# Reading an antibody interface on a zinc ribbon protein

The target is a putative zinc ribbon domain-containing protein, or possibly one domain of it.

Target sequence: MEEKYCQSCAMPMGDTDEMYGSNLDGTKNEDYCKYCYMEGTFTSDISMEKMIEVCVPHMVSANSAMNEDEARKMMKEFFPTLKRWKIG

The binder is an antibody Fv, starting from: VH: QVQLVQSGAEVKKPGSSVKVSCKASGYTSLLYGYSWVRQAPGQGLEYLGYISLVILTANYNEKFKGRVTITADKSTSTAYMELSSLRSEDTAVYYCARNALWEEDPYGEEVWGQGTMVTVSS VL: DVVMTQSPLSLPVTLGQPASISCRSSQSVVNSYGINRLNWFQQRPGQSPRRLIYKASTRASGVPDRFSGSGSGTDFTLKISRVEAEDVGVYYCMQGAKYPPTFGQGTKLEIK

Co-folded model of the target and the binder:
Amino acid sequence: MEEKYCQSCAMPMGDTDEMYGSNLDGTKNEDYCKYCYMEGTFTSDISMEKMIEVCVPHMVSANSAMNEDEARKMMKEFFPTLKRWKIG
Amino acid sequence: QVQLVQSGAEVKKPGSSVKVSCKASGYTSLLYGYSWVRQAPGQGLEYLGYISLVILTANYNEKFKGRVTITADKSTSTAYMELSSLRSEDTAVYYCARNALWEEDPYGEEVWGQGTMVTVSS
Amino acid sequence: DVVMTQSPLSLPVTLGQPASISCRSSQSVVNSYGINRLNWFQQRPGQSPRRLIYKASTRASGVPDRFSGSGSGTDFTLKISRVEAEDVGVYYCMQGAKYPPTFGQGTKLEIK
Repeated sequence: MEEKYCQSCAMPMGDTDEMYGSNLDGTKNEDYCKYCYMEGTFTSDISMEKMIEVCVPHMVSANSAMNEDEARKMMKEFFPTLKRWKIG
Repeated sequence: QVQLVQSGAEVKKPGSSVKVSCKASGYTSLLYGYSWVRQAPGQGLEYLGYISLVILTANYNEKFKGRVTITADKSTSTAYMELSSLRSEDTAVYYCARNALWEEDPYGEEVWGQGTMVTVSS
Repeated sequence: DVVMTQSPLSLPVTLGQPASISCRSSQSVVNSYGINRLNWFQQRPGQSPRRLIYKASTRASGVPDRFSGSGSGTDFTLKISRVEAEDVGVYYCMQGAKYPPTFGQGTKLEIK
């Protein structure tokens, strides 16, 4: 079983609809979580670098093995592969 | 439910190397990493290093620099730890642990493998 | 490395009574976001470690509410409000604020 994750902030969305964002018509958006995408638009017009800084405390909060600098390094390599931040 | 299954016990001679595997089963998300920790008989826990399956970059405890290599295979959800130039004080149970990247992950509970006993004796 | 010091190292407790374990770090384990990067682990006899508490006071999933954590900065406490037979084992604190993560020396909890 493979869990989907947000193409903006990489947050896993699980196997229920509660973490998914919404399209303009109210249907579930398959690519983005509810914190990043609602009613057909991104909830915030921010840079990838700013999104990374927003996500750092959430990633390190539960992860005993990863500090802030390691989280930033990982996200700087990973986030460019996500649909929101991909060039092209 | 994720389970981590480690390779079997090993008996090694001083100066040799050991490679321990840690295979995850069940949940297959790529948004996690593995920690390696050891416990010498009757003693406490000592951290060896960490690898993220997202970018396959390993970080090591400097005390083991040059002797420990941590790798992973995304396709099999398996992490590996290799310790070289073994000495008698490396005799320990070696554990892997899977760490979620996100606190909000409903499948992100930290899980530990059963441990792998490595005995170094001449 | 950050040195984590636990006390007591041996803790005999009567069933049904409370238990308290102290952990002190040689440096602050609060990160730049104000999060106490302090974890508590339980290792039952013959078993692998299990995380009980993270962020100093947050219980991990499936951990009974008789376990609680408190403290900040350099001084931390794990409490068991009413010790049960299954609580026998060794308890470790661990910091994740400064690399490498480091553990306390452990506290062995026994039923007397």

The site spans the target's N-terminal loop region, a helical stretch from Cys55 to Met59, a loop from Val60 to Asn67, and helical residues from Glu68 to Phe78. It mixes hydrophobic side chains with acidic ones and exposed backbone.

Binder residues carry H: for the heavy chain or L: for the light chain, and unprefixed residues belong to the target. Numbering is sequential along each chain. Each design is compared with the template, the best design so far. All structures and binding effects here are computed predictions, not experimental measurements.

## 1. H:Glu103

What happens on mutating H:glutamate 103 to alanine in CDR-H3? Predicted binding is about the same, so the template stays. A hydrogen bond to Ser61 and packing against Ser61 and Ala62 give way to a backbone hydrogen bond with His58, which may compensate.

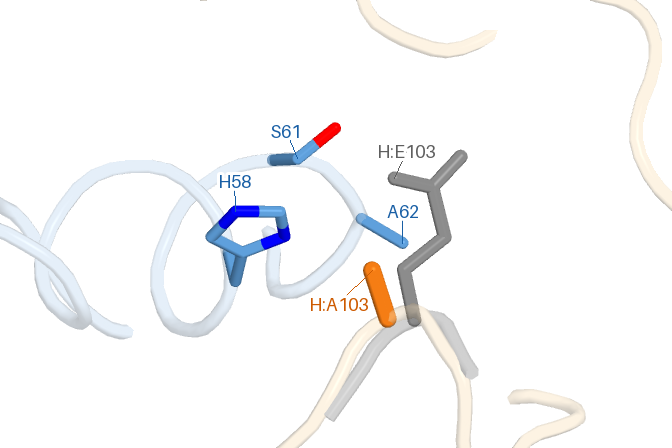
H:glutamate 103 to alanine, with the old side chain gray, the new one orange, and target residues His58, Ser61 and Ala62 blue. Only one of the repeated predictions is pictured each time, with dashes for its possible hydrogen bonds; a bond that most other predictions lack is treated as absent in the text.

## 2. H:Asn99 and L:Tyr33

What if we mutate H:asparagine 99 to phenylalanine in CDR-H3 and L:tyrosine 33 to phenylalanine in CDR-L1? Predicted binding is stronger, and both mutations enter the template.

Where the asparagine only grazed the target, H:Phe99 rests against Asn63, Ala65 and Met66. L:Phe33 gives up hydrogen bonds to Glu53 and Arg72 but adds Val60 to its packing. Better hydrophobic contact is a plausible cause, though this design cannot divide the credit.

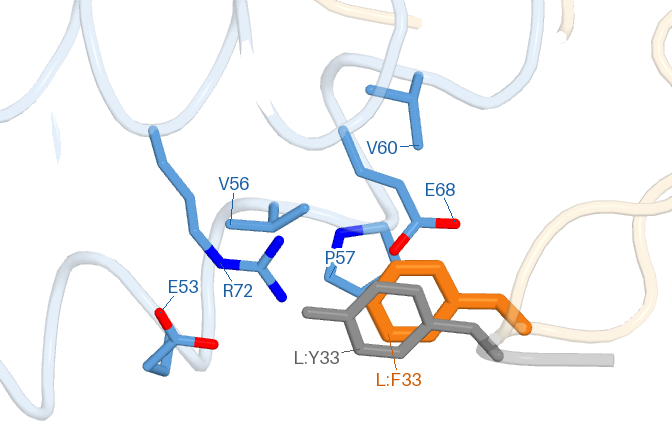
L:tyrosine 33 to phenylalanine, with Glu53, Val60 and Arg72.

## 3. L:Arg37

How does L:arginine 37 to tryptophan fare in CDR-L1? It weakens predicted binding and is dropped. Arginine hydrogen-bonds to the backbone of Val60, Ser61, Asn63 and Met66, whereas tryptophan only lies against Val60, Met66 and Asn67. H:Tyr50 also loses contacts, suggesting that the bulky ring unsettles the wider fit.

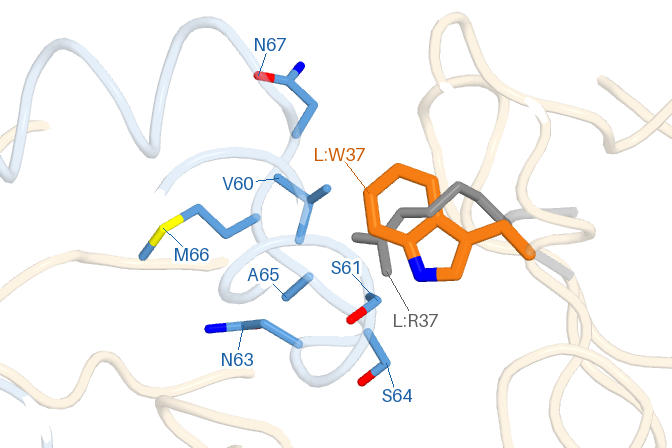
L:arginine 37 to tryptophan, beside the loop from Val60 to Asn67.

## 4. L:Tyr54

Does the framework mutation L:tyrosine 54 to leucine matter? Predicted binding holds level, and the template is unchanged. Either side chain touches Ala62, so this contact seems not to need a ring.

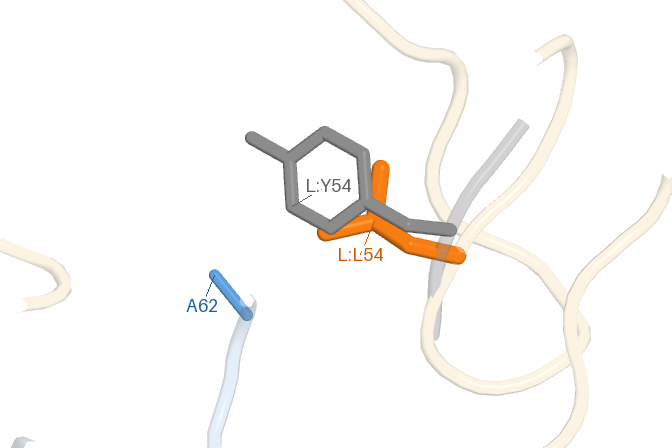
L:tyrosine 54 to leucine, next to Ala62.

## 5. H:Tyr32 and L:Phe33

What comes of pairing H:tyrosine 32 to leucine in CDR-H1 with L:phenylalanine 33 to alanine? Predicted binding is far weaker, and neither is kept. L:Ala33 still reaches Pro57 but loses Val56, Val60 and Glu68, while H:Leu32 loses only a faint contact with Glu3. The missing light-chain ring is the likelier cause, although neither mutation is tested alone.

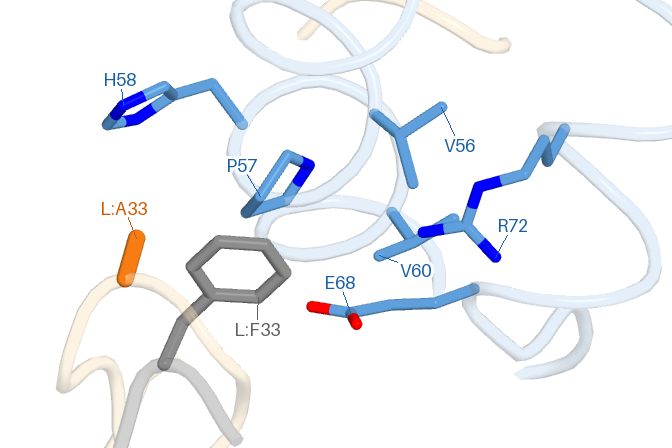
L:phenylalanine 33 to alanine, with Val56, Pro57, Val60 and Glu68.

## 6. H:Phe99 and L:Ala97

What about H:phenylalanine 99 to tyrosine, together with L:alanine 97 to glycine in CDR-L3? The pair gives weaker predicted binding and is set aside. H:Tyr99 keeps Asn63 but loses Ala65 and Met66, and the glycine gives up a marginal contact with Asn67. Either could contribute.

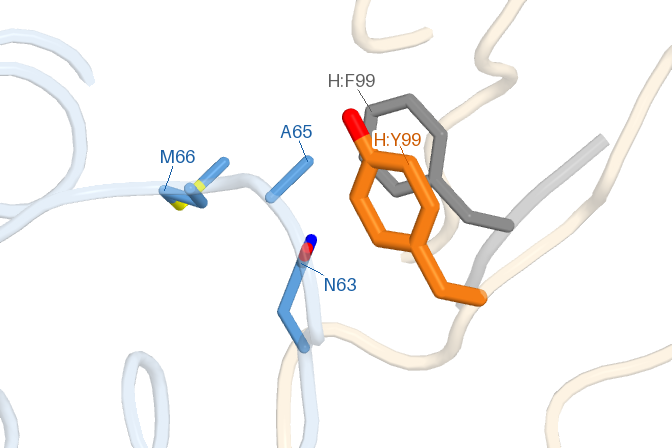
H:phenylalanine 99 to tyrosine, with Asn63, Ala65 and Met66.

## 7. H:Phe99

And H:phenylalanine 99 to tyrosine on its own? Again predicted binding is weaker, so phenylalanine stays. Tyrosine meets Asn63 and Ala65 but misses Met66. The only chemical difference is a hydroxyl, which suggests that this spot prefers a wholly nonpolar ring.

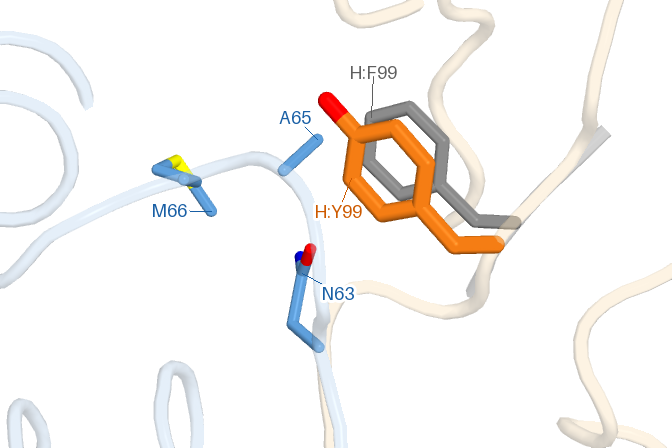
H:phenylalanine 99 to tyrosine alone, beside Asn63, Ala65 and Met66.

## 8. H:Trp102

What does H:tryptophan 102 to tyrosine do in CDR-H3? Predicted binding scarcely moves, and the template stands. Tryptophan lies between Cys9 to Pro12 and the helical Cys55, His58 and Met59, hydrogen-bonding to the Ala10 backbone. Tyrosine covers much of that surface, adds Met75 and bonds to the Cys9 backbone instead, apparently an even trade.

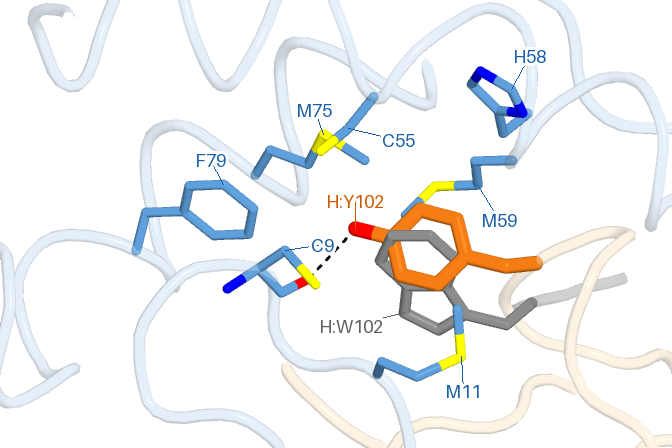
H:tryptophan 102 to tyrosine, among Cys9, Met11, His58, Met59 and Met75.

## 9. H:Asn59

How does the interface respond to H:asparagine 59 to aspartate in CDR-H2? Predicted binding becomes far weaker, and the mutation is discarded. The neutral amide just brushes Glu70, but aspartate puts a negative charge beside it, and H:Tyr50 loses its hold on that glutamate. Repulsion probably outweighs the aspartate's new salt bridge to Lys73.

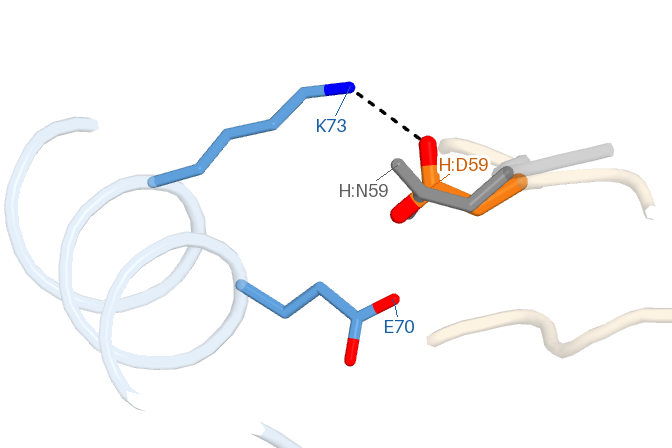
H:asparagine 59 to aspartate, near Glu70 and Lys73.

## 10. L:Tyr99

What follows from L:tyrosine 99 to serine in CDR-L3? Predicted binding is stronger, and this design becomes the template. Tyrosine presses against Glu70, while serine hardly reaches it or Asn67. Elsewhere, H:Asn59 gains packing with Glu70, H:Leu101 with Met74 and L:Arg37 with Val60. Removing bulk may let these residues settle closer.

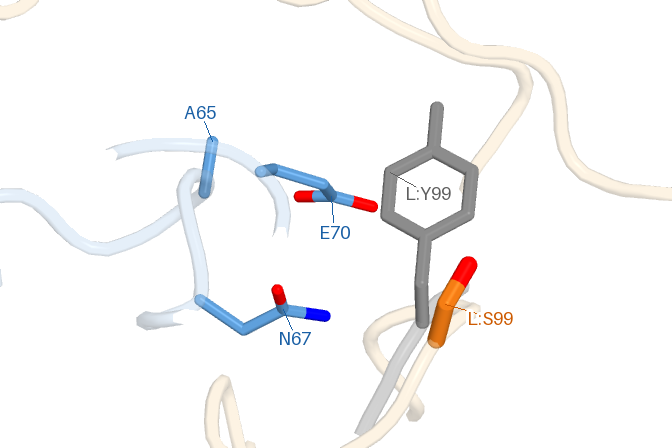
L:tyrosine 99 to serine, with Ala65, Asn67 and Glu70.

## 11. L:Ala97

Does L:alanine 97 to arginine make a difference? Predicted binding is much the same, so alanine remains. Alanine skims Asn67, and arginine skims Asn67 and Glu68. Although an opposite charge is nearby, no salt bridge forms.

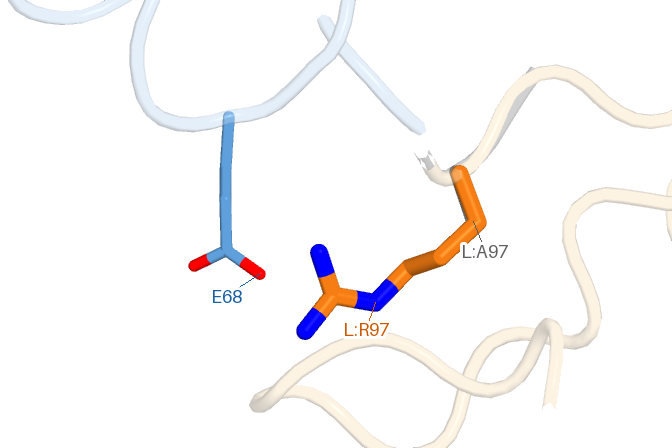
L:alanine 97 to arginine, near Glu68.

## 12. L:Tyr54 and L:Pro101

What if L:tyrosine 54 to tryptophan accompanies L:proline 101 to tryptophan in CDR-L3? The result is far weaker predicted binding, and both are dropped.

L:Trp54 adds Ser61 to its Ala62 contact, and L:Trp101 turns a faint touch on Ala65 into packing and a hydrogen bond to its backbone. However, H:Glu103 and L:Lys55 lose contacts with Ser61. Crowding or the loss of proline's rigidity may be responsible, but the contacts alone do not explain so large a drop.

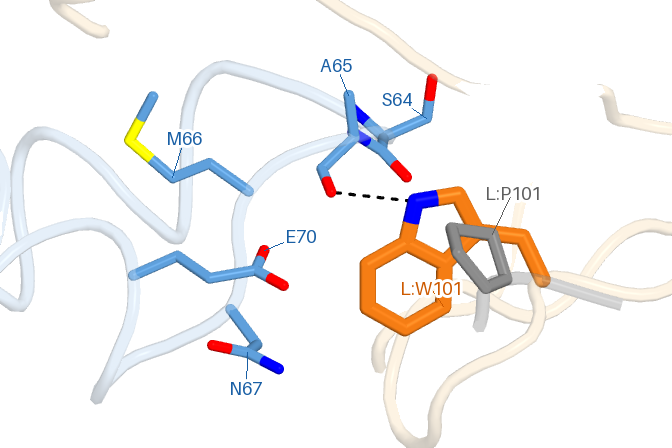
L:proline 101 to tryptophan, with Ser64, Ala65 and Met66.

## 13. H:Ser52

Where does H:serine 52 to valine in CDR-H2 lead? It strengthens predicted binding and joins the template. Serine grazes Met74, and valine grazes both Met74 and Met66. A nonpolar group may suit these methionines better, though such light contacts leave the gain largely unexplained.

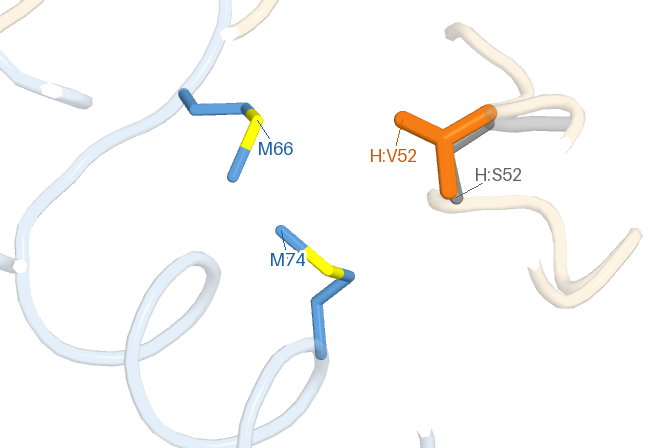
H:serine 52 to valine, near Met66 and Met74.

## 14. H:Trp102

How does H:tryptophan 102 to phenylalanine compare? Predicted binding is similar, and tryptophan is retained. The smaller ring loses Cys9, Met11 and the hydrogen bond to Ala10, yet still contacts Ala10, Pro12, Cys55, His58 and Met59. That hydrogen bond appears dispensable.

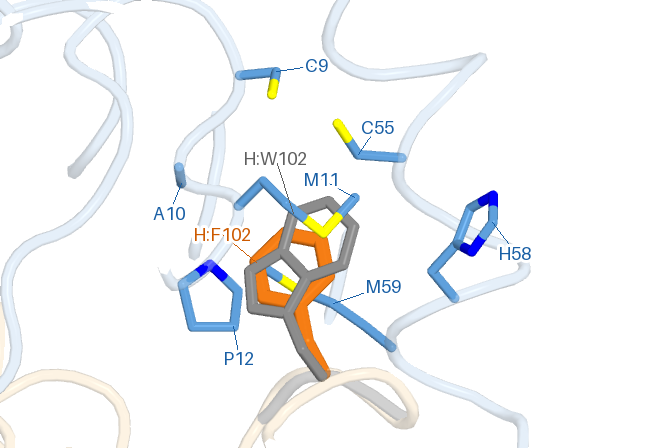
H:tryptophan 102 to phenylalanine, among Ala10, Pro12, Cys55, His58 and Met59.

## 15. H:Tyr107 and L:Phe33

What about H:tyrosine 107 to asparagine in CDR-H3, with L:phenylalanine 33 to tyrosine? Predicted binding stays level, and neither is adopted. H:Asn107 loses contact with Asp15, while L:Tyr33 keeps the ring's packing and adds a hydrogen bond to Arg72. The effects may both be small, or they may cancel.

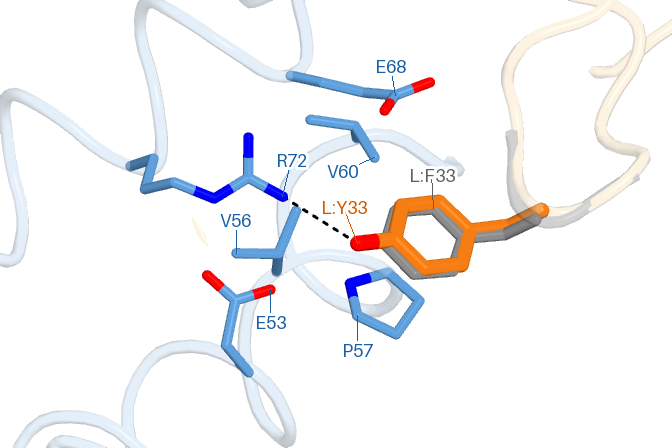
L:phenylalanine 33 to tyrosine, with Val56, Pro57, Val60 and Arg72.

## 16. H:Asp105 and L:Arg37

What happens with H:aspartate 105 to methionine in CDR-H3 plus L:arginine 37 to methionine? There is little change in predicted binding, so the template stays. H:Met105 keeps Pro12 and removes a negative charge near Glu3. L:Met37 keeps Val60 but forfeits arginine's hydrogen bonds to the target backbone. Relief of repulsion might offset that loss.

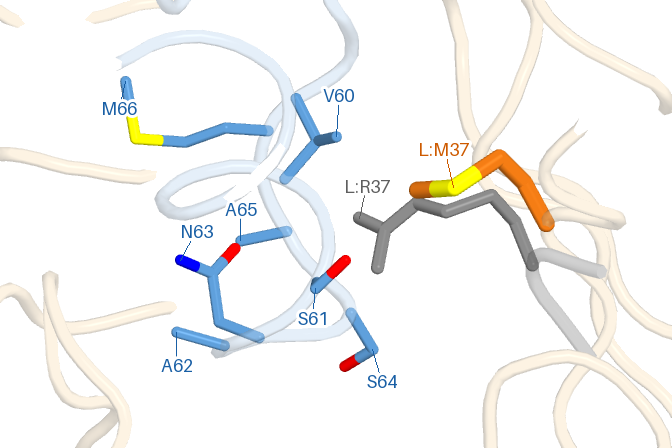
L:arginine 37 to methionine, along the loop from Val60 to Met66.

## 17. H:Trp102 and L:Tyr54

How do H:tryptophan 102 to proline and L:tyrosine 54 to threonine fare together? Predicted binding is about unchanged, and neither is carried forward. Proline retains only Pro12 and Met59, while threonine swaps packing against Ala62 for a hydrogen bond to its backbone. The contacts do not show clearly why losing so much packing costs so little.

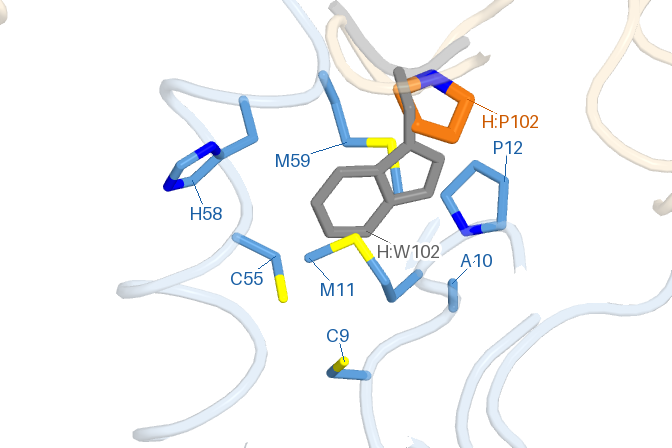
H:tryptophan 102 to proline, with Ala10, Pro12, His58 and Met59.

## What this target wants

Design 13 is the best overall, with far stronger predicted binding than the start. It carries H:serine 52 to valine, H:asparagine 99 to phenylalanine, L:tyrosine 33 to phenylalanine and L:tyrosine 99 to serine.

Its sequence: VH: QVQLVQSGAEVKKPGSSVKVSCKASGYTSLLYGYSWVRQAPGQGLEYLGYIVLVILTANYNEKFKGRVTITADKSTSTAYMELSSLRSEDTAVYYCARFALWEEDPYGEEVWGQGTMVTVSS VL: DVVMTQSPLSLPVTLGQPASISCRSSQSVVNSFGINRLNWFQQRPGQSPRRLIYKASTRASGVPDRFSGSGSGTDFTLKISRVEAEDVGVYYCMQGAKSPPTFGQGTKLEIK

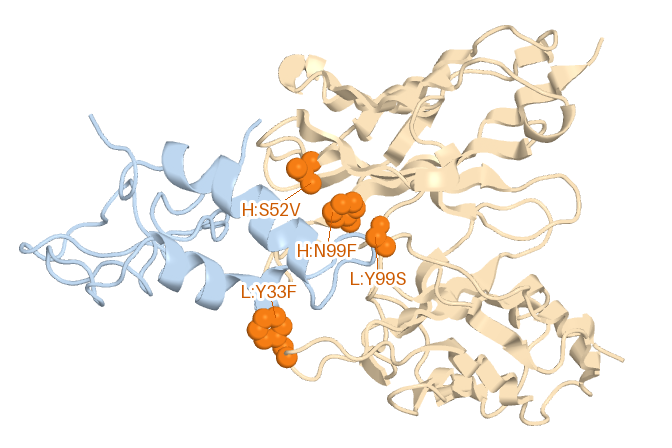
The final complex, with the target pale blue, the binder pale orange and the side chains that differ from the start as orange spheres.

The predictions favor a nonpolar ring at H:99 against Asn63, Ala65 and Met66, and apparently an aromatic ring at L:33 over Val56, Pro57 and Val60. They also favor valine over serine at H:52 and, near Glu70, a small residue at L:99 and a neutral one at H:59.

H:Trp102 makes broad contact, yet smaller residues serve about as well. L:Arg37 grips the backbone of the central loop, although methionine is tolerated there alongside H:Met105.

The predictions disfavor a negative charge at H:59, tyrosine at H:99, tryptophan at L:37 and paired tryptophans at L:54 and L:101. Around the central loop, they appear to reward a side chain that fits over one that simply adds bulk.